Client: The surface to be covered is a mostly helical face of the ISXO2-like transposase domain-containing protein from Prevotella amnii, and the binder is a nanobody.

The target sequence: MIYYYYQNPNSITHKDIIDNKLIKSRFIYSINTYANAVKRVEGHIKYEAWALWKLYRCMFSVRYYAKGTKFENLVEIIIKQVHNKYWKKVKKNNNLSLTQKSFMYFFMSFPQFYKILLFIH

The starting nanobody: EVKLVESGGGLVQPGGSLRLSCAASGSVSSFLFIGWYRQTPGKQRDLVADILSSGDTDYGDSVKGRFTISRDNTKNTVYLQMNSLKPEDTAVYYCYGLLNIERIYWGQGTQVTVSS

The two are predicted to dock like this:
């Protein structure tokens, strides 16, 4: 029999279990994975476009899950470092659409809109 | 290139204490996070403890209350004080650090054995 439990909406315990381990081990290391993928495919314009898009999508997702946690500021430092490093490559890559580049620029420029990007694939 | 070198491993009785050190060749305060993972044979590496660049600490559930991580910026060293050791703590302990999102550094590991 699968045990179902219901959490009080104000319970802290469920949030504590999810927030710390999940944010660090799954989401921050995923940024590392996609940043390394961009390096691996450097010079292959179509694959580079795909990797850059995934990298930025990953950063948008990590920003969402880090909000309100002790990782929020660390995540913003990471996002800024990655954006500063790769933005020239994004601008130069013609396999990234103008719409994609505009979304990437907008959400790097306005982190307060972090919730909108969860619905873009 | 940054190197991480662990020391302080060894054999200890259950209930005993051990202090691990991780010396970095660069500034430890520059790491986004730096700390310790451990691995037992046949299992994945598990977080033991680390320190974020903010100074905040994080601990694995099985070591909370028994282990304490600390950082000495003047010695470029991170310490893991391990108290109330149990046989289940037997593992290879790896120092690790993330300097920037693309550069994860791992030490070579130090063996900790908790046995009668």
């Amino acid at each position: 029999m699968i045990y179902y439990y219901y959490q009080n909406p104000n319970s802290i315990t469920h949030k504590d279990i999810i927030d710390n381990k999940l944010i660090k081990s799954r989401f921050i290391y995923s940024i590392n994975t996609y940043a390394n993928a961009v390096k691996r495919v450097e010079g292959h314009i179509k694959y580079e476009a795909w990797a850059l898009w995934k990298l930025y999508r990953c950063m948008f997702s990590v920003r969402y899950y880090a909000k309100g946690t002790k990782f929020e500021n660390l995540v913003e430092i990471i996002i800024k470092q990655v954006h500063n490093k790769y933005w020239k490559k994004v601008k130069k890559n013609n396999n990234l659409s103008l719409t994609q580049k505009s979304f990437m620029y907008f959400f790097m420029s306005f982190p307060q809109f972090y919730k909108i990007l969860l619905f873009i694939h | 290139e940054v190197k991480l070198v662990e020391s302080g491993g060894g054999l200890v009785q259950p209930g005993g204490s051990l202090r691990l050190s991780c010396a970095a060749s660069g500034s430890v305060s520059s790491f986004l996070f730096i700390g310790w993972y451990r691995q037992t044979p046949g299992k994945q590496r598990d977080l033991v403890a680390d320190i974020l660049s903010s100074g905040d600490t994080d601990y694995g559930d099985s070591v909370k209350g028994r282990f304490t991580i600390s950082r000495d910026n003047t010695k470029n060293t991170v310490y893991l004080q391990m108290n109330s050791l149990k046989p289940e703590d037997t593992a290879v302990y790896y120092c690790y650090g993330l300097l920037n999102i693309e550069r994860i550094y791992w030490g070579q590991g130090t063996q900790v054995t908790v046995s009668s």

Consultant: That face mixes hydrophobic side chains with lysines and other polar residues. Every structure here is a model, and every outcome is a prediction drawn from those models, not a measurement. Numbering is sequential along each chain and follows no antibody scheme.

Client: The first candidate is L32W+E102V, in CDR1 and CDR3. How does it fare?

Consultant: Neither original residue has assignable contacts, because the starting nanobody has no reliable placement on the target. The candidate is predicted to bind more weakly. It is equally unplaced, so contacts offer no explanation.

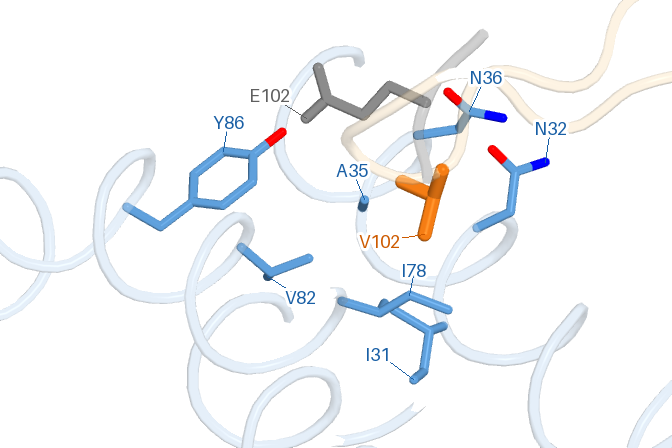
E102V, with the old side chain in gray, the new one in orange and target residues including N32, A35 and Y86 in blue. The close-ups each come from a single predicted structure, whose polar contacts are dashed; the description keeps to bonds found in a majority of the models.

Client: What about I101L, in CDR3?

Consultant: I101 has no defined partners, and the substitution is predicted to be harmful. Moving the side chain's branch point leaves the binding position uncertain.

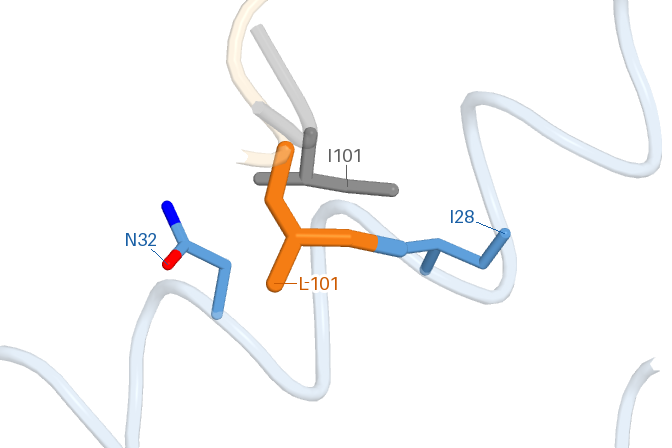
I101L near target I28 and N32, with the old binder laid onto the new pose.

Client: And L32H+I101L?

Consultant: Again there are no dependable contacts to start from. Weaker binding is predicted, still without a settled complex, and the starting design remains the current lead.

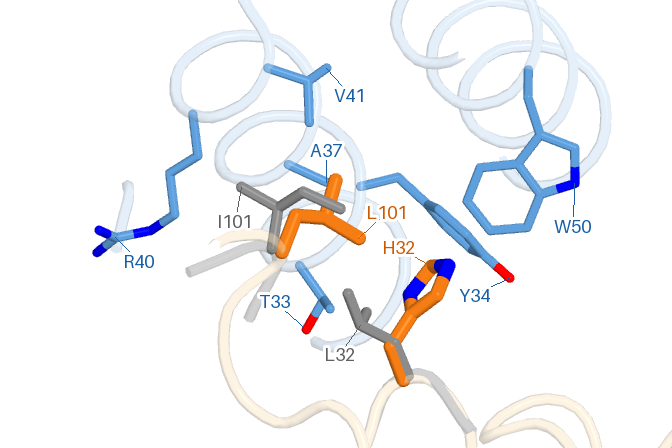
L32H+I101L near target Y34, A37 and W50, with the old binder laid onto the new pose.

Client: What does L32F+L98W do?

Consultant: It replaces leucines in CDR1 and CDR3 that have no known partners. This candidate is predicted to bind far more tightly and becomes the current lead. The nanobody now has a defined position, with F32 against target L74, I78 and Q81, and W98 against target I28, Y29, N32 and I78. The rings probably cover a hydrophobic patch too broad for leucines, though their separate contributions are unknown.

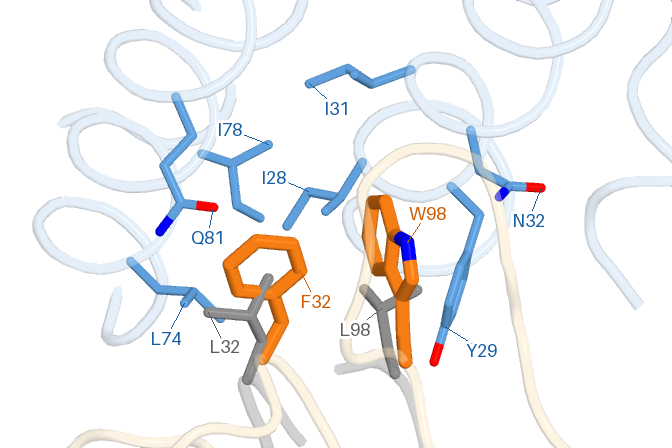
L32F+L98W with target I28, Y29, N32, L74, I78 and Q81.

Client: How about F32Y+W98F at those same positions?

Consultant: F32 and W98 hold the patch just described, meeting at target I78. The pair is predicted to be harmful. Y32 keeps the packing and adds a hydrogen bond to target Q81, but F98 reaches only target I28 and N32, and binder I101 and E102 lose contacts too. The smaller ring at 98 is the likelier cause.

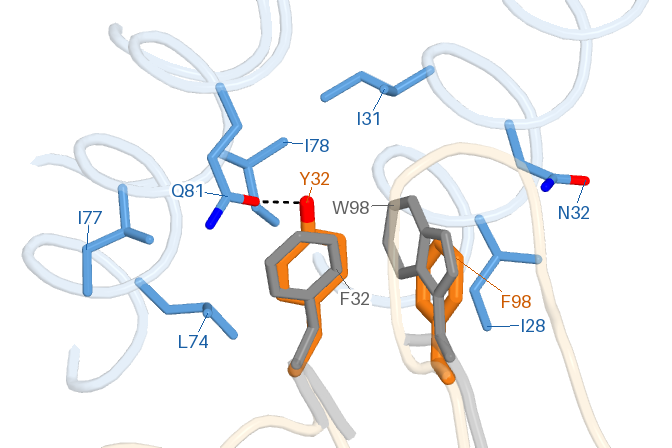
F32Y+W98F with target I28, N32, L74, I78 and Q81.

Client: And S30K+F32Y, both in CDR1?

Consultant: S30 has no lasting contact, while F32 rests on target L74, I78 and Q81. Tighter binding is predicted, and both substitutions join the current lead. K30 finds no regular partner either, while Y32 retains the packing and hydrogen-bonds to target Q81. That bond may outweigh the lost packing of binder F33 on target Y29 and binder E102 on target K85, but a contribution from K30 cannot be excluded.

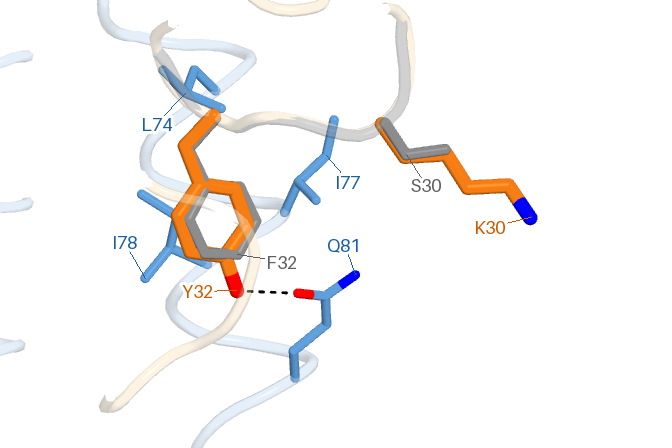
S30K+F32Y with target L74, I77, I78 and Q81.

Client: What happens with Y32L+W98L?

Consultant: Y32 covers target L74, I78 and Q81, and W98 spans target I28, Y29, N32 and I78. Restoring the leucines is predicted to be very harmful. L32 loses target Q81, L98 only grazes target I28, and binder I101 trades target Q81 and K85 for I28, I31 and N32. The leucines seem too small to fill this surface.

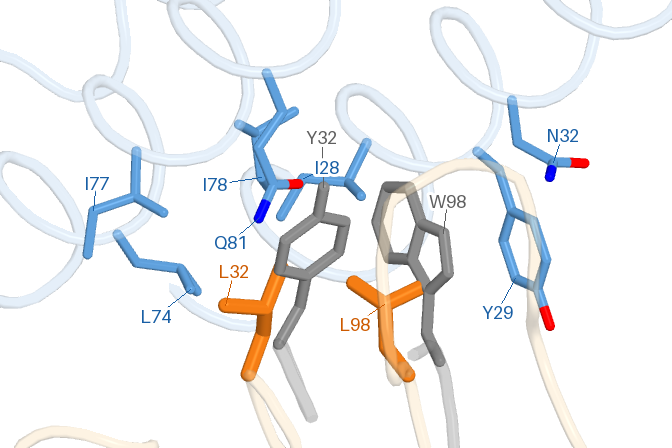
Y32L+W98L with target I28, Y29, N32, L74, I78 and Q81.

Client: What about D58Q+W98F?

Consultant: D58, in CDR2, forms salt bridges with target K24 and K70, while W98 lies on the patch around target I28 and I78. The candidate is predicted to bind much more weakly and has no reliable placement. Lost charge, a smaller ring or both could be responsible.

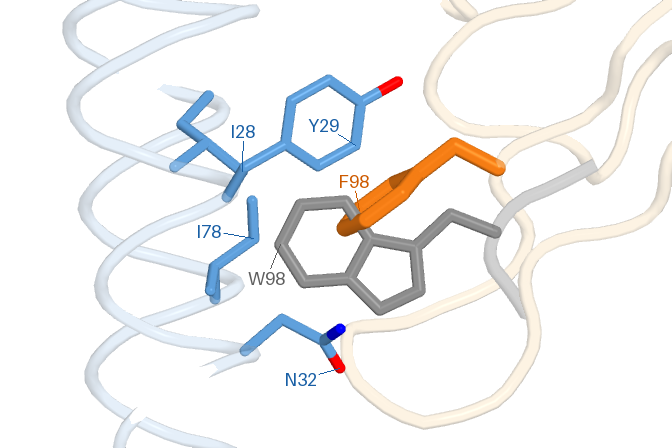
W98F with target I28, Y29, N32 and I78.

Client: And D50L+D58N, within CDR2?

Consultant: Both aspartates pair with target K24, and D58 also with target K70. Far weaker binding is predicted, with no well-defined complex. Asparagine keeps aspartate's shape without its charge and leucine is nonpolar, so the pair probably deprives the lysines of their counter-charges.

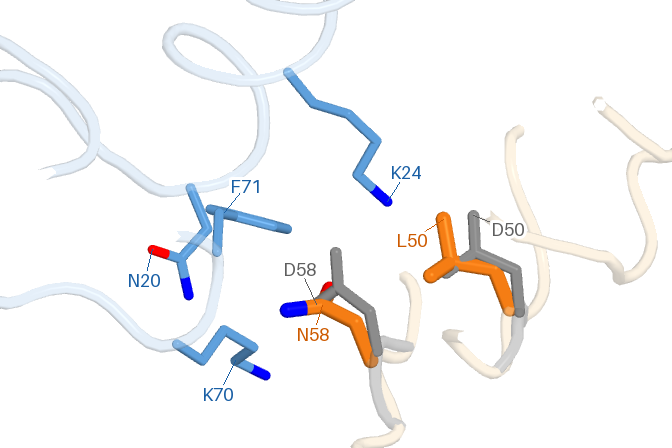
D50L+D58N laid onto the earlier design's pose, with target N20, K24, K70 and F71.

Client: How does L52Y fare in that loop?

Consultant: L52 nestles against target K70, F71 and L74. Tyrosine is predicted to be very harmful. It touches target K24, K70 and F71 but gives up L74, although binder F33 regains target Y29 and binder E102 packs against target K85 again. The rigid ring may fit poorly, or crowd a lysine that the aspartates use.

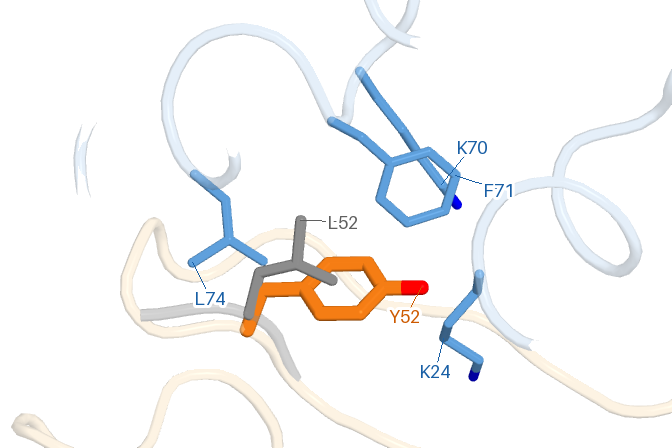
L52Y with target K24, K70, F71 and L74.

Client: What about W98L+E102D, in CDR3?

Consultant: W98 covers target I28, Y29, N32 and I78. E102 makes backbone hydrogen bonds to target N32 and N36, lies against A35, N36 and K39, and forms a salt bridge with K85 and a hydrogen bond with Y86. The candidate is predicted to bind far more weakly, and its position becomes uncertain. Leucine offers less surface and aspartate less reach, so either may contribute.

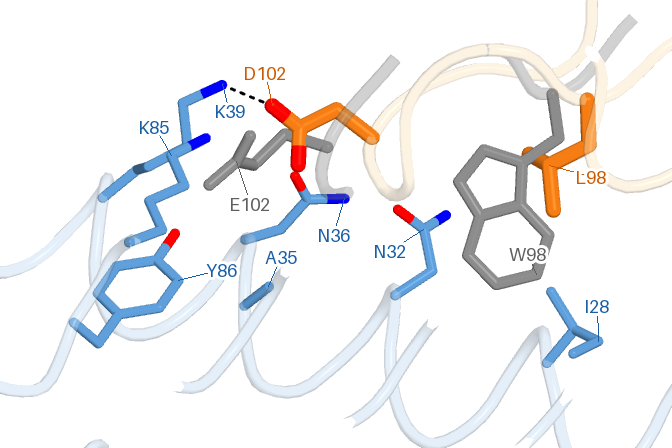
W98L+E102D with target I28, N32, N36, K39, K85 and Y86.

Client: And Y96L, at the base of CDR3?

Consultant: Y96 only brushes target Y29. The substitution is predicted to be harmless, with binding about unchanged, and it is not carried forward. Leucine makes the same glancing contact, which suggests the ring adds little in this design.

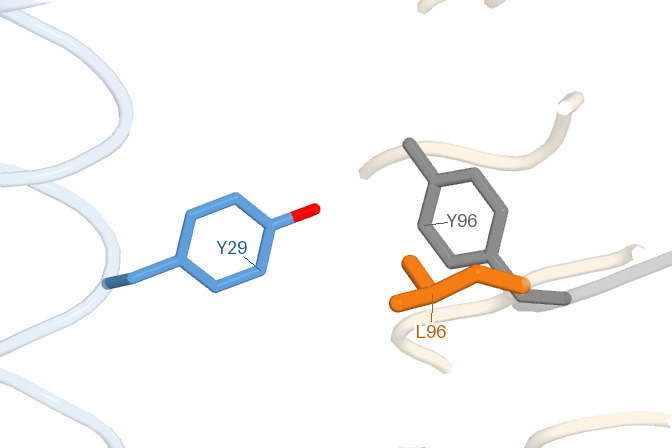
Y96L with target Y29.

Client: What does Y32L+W98F do?

Consultant: Y32 and W98 flank target I78, with Y32 also bonded to target Q81. Much weaker binding is predicted, and no dependable arrangement emerges. Shrinking both side chains again appears to undermine the packing, even with a ring kept at 98.

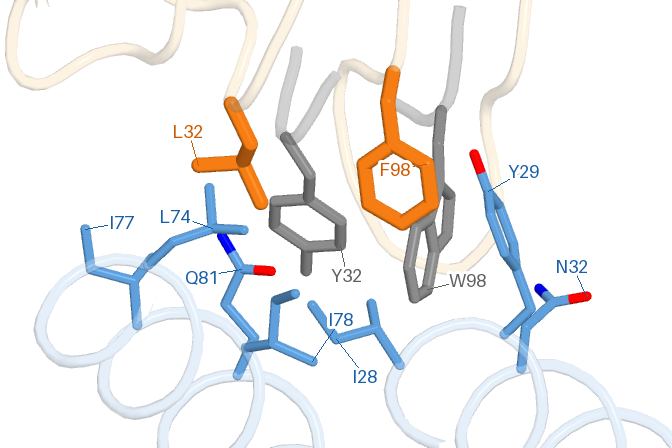
Y32L+W98F with target I28, Y29, N32, L74, I78 and Q81.

Client: How about D58P alone?

Consultant: D58 bridges target K24 and K70. Proline is predicted to be very harmful. The nanobody shifts, leaving P58 just skimming target L22. Binder D50 loses its salt bridge, and binder F33 leaves target K24 and F71. The missing charge is a plausible cause, though proline also constrains the backbone.

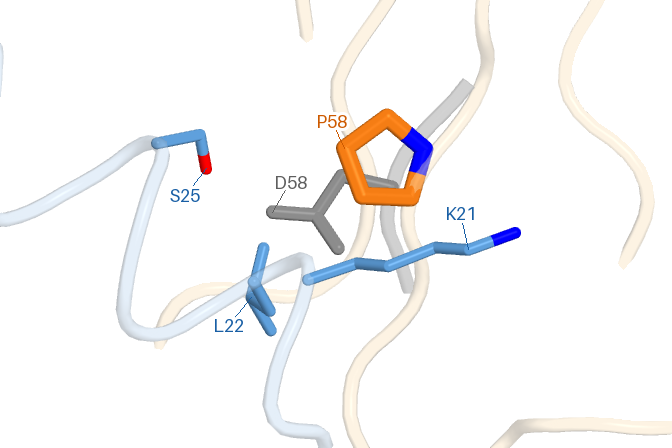
D58P near target K21, L22 and S25, with the old binder laid onto the new pose.

Client: And L52M?

Consultant: L52 sits against target K70, F71 and L74. Methionine is predicted to be helpful and enters the current lead. It keeps those partners, while binder D56 gains packing on target K70, binder F33 on target Y29 and binder E102 on target K85. The F33 and E102 gains also occur with tyrosine, so they cannot explain the outcome alone. A flexible, unbranched chain probably fits this spot better while holding on to target L74.

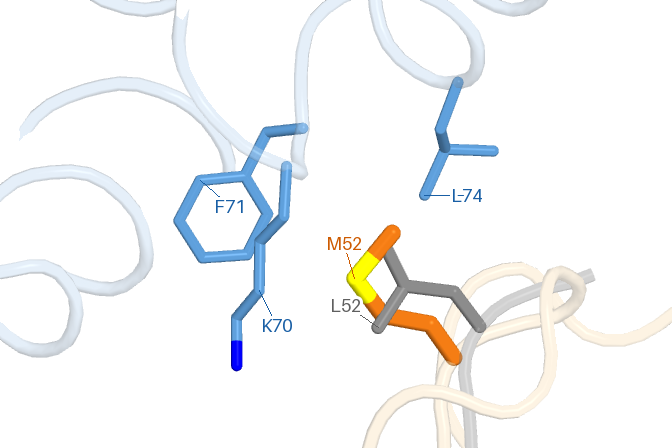
L52M with target K70, F71 and L74.

Client: What about F33D, in CDR1?

Consultant: F33 lies among target K24, Y29, F71 and L74. The candidate is predicted to bind far more weakly. D33 forms a salt bridge with target K24 and a hydrogen bond with target Y29, but binder D58 loses its own bridge to that lysine, and binder D56 and E102 lose packing. The new polar contacts apparently cannot replace the ring's hydrophobic surface.

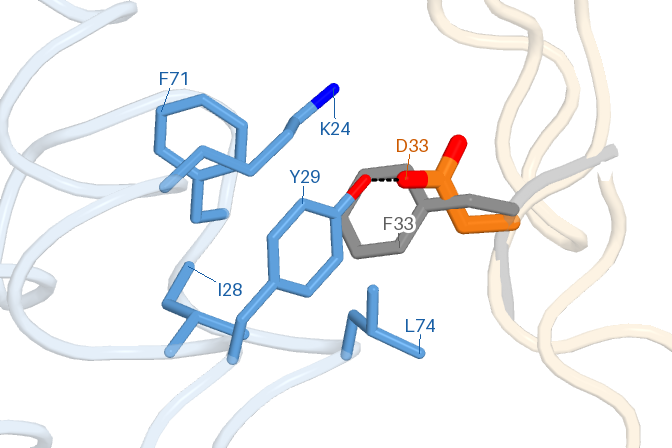
F33D with target K24, I28, Y29, F71 and L74.

Client: And D50S?

Consultant: D50 pairs with target K24. Serine is predicted to be very harmful, leaving no reliable placement. Because this substitution comes alone, it points to that salt bridge, which a short, neutral side chain cannot make.

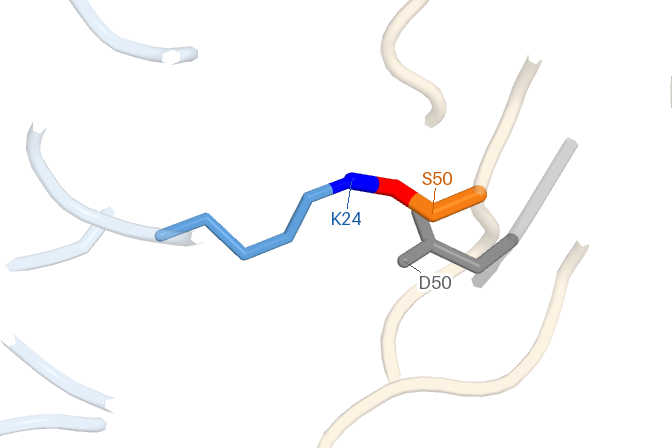
D50S with target K24.

Client: Which design comes out best overall?

Consultant: The one carrying S30K+L32Y+L52M+L98W, which has a well-defined modeled interface and is predicted to bind far more tightly than the start.

Its sequence: EVKLVESGGGLVQPGGSLRLSCAASGSVSKFYFIGWYRQTPGKQRDLVADIMSSGDTDYGDSVKGRFTISRDNTKNTVYLQMNSLKPEDTAVYYCYGWLNIERIYWGQGTQVTVSS

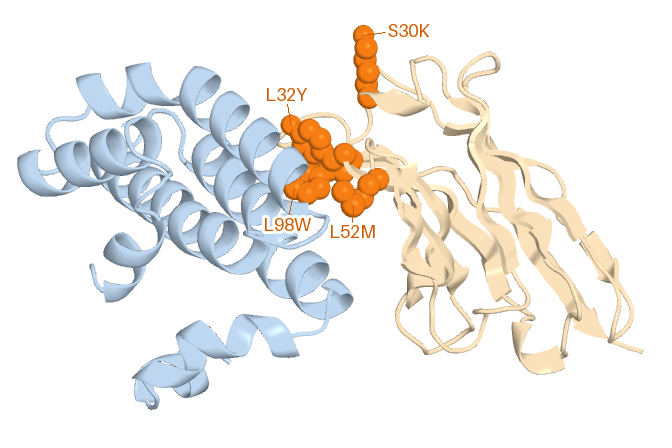
The whole final complex, with the target in pale blue, the binder in pale orange and side chains that differ from the start as orange spheres.

Client: What does this target want from a binder?

Consultant: The predictions favor an aromatic center flanked by acidic residues. Binder Y32, F33 and W98 cover the patch formed by target I28, Y29, F71, L74 and I78, with flexible M52 beside them. On one side, binder D50 and D58 pair with target K24, and D58 also with target K70. On the other, binder E102 reaches target K85 and Y86, although no candidate changes it alone. Binder position 96 looks more tolerant, even though its tyrosine hydrogen-bonds to target Y29 in the final model.

The predictions argue against shrinking binder positions 32 and 98 together, putting tyrosine at 52, or removing the charge at 50 or 58. They also disfavor trading the ring at 33 for an acid, even one that makes a new salt bridge.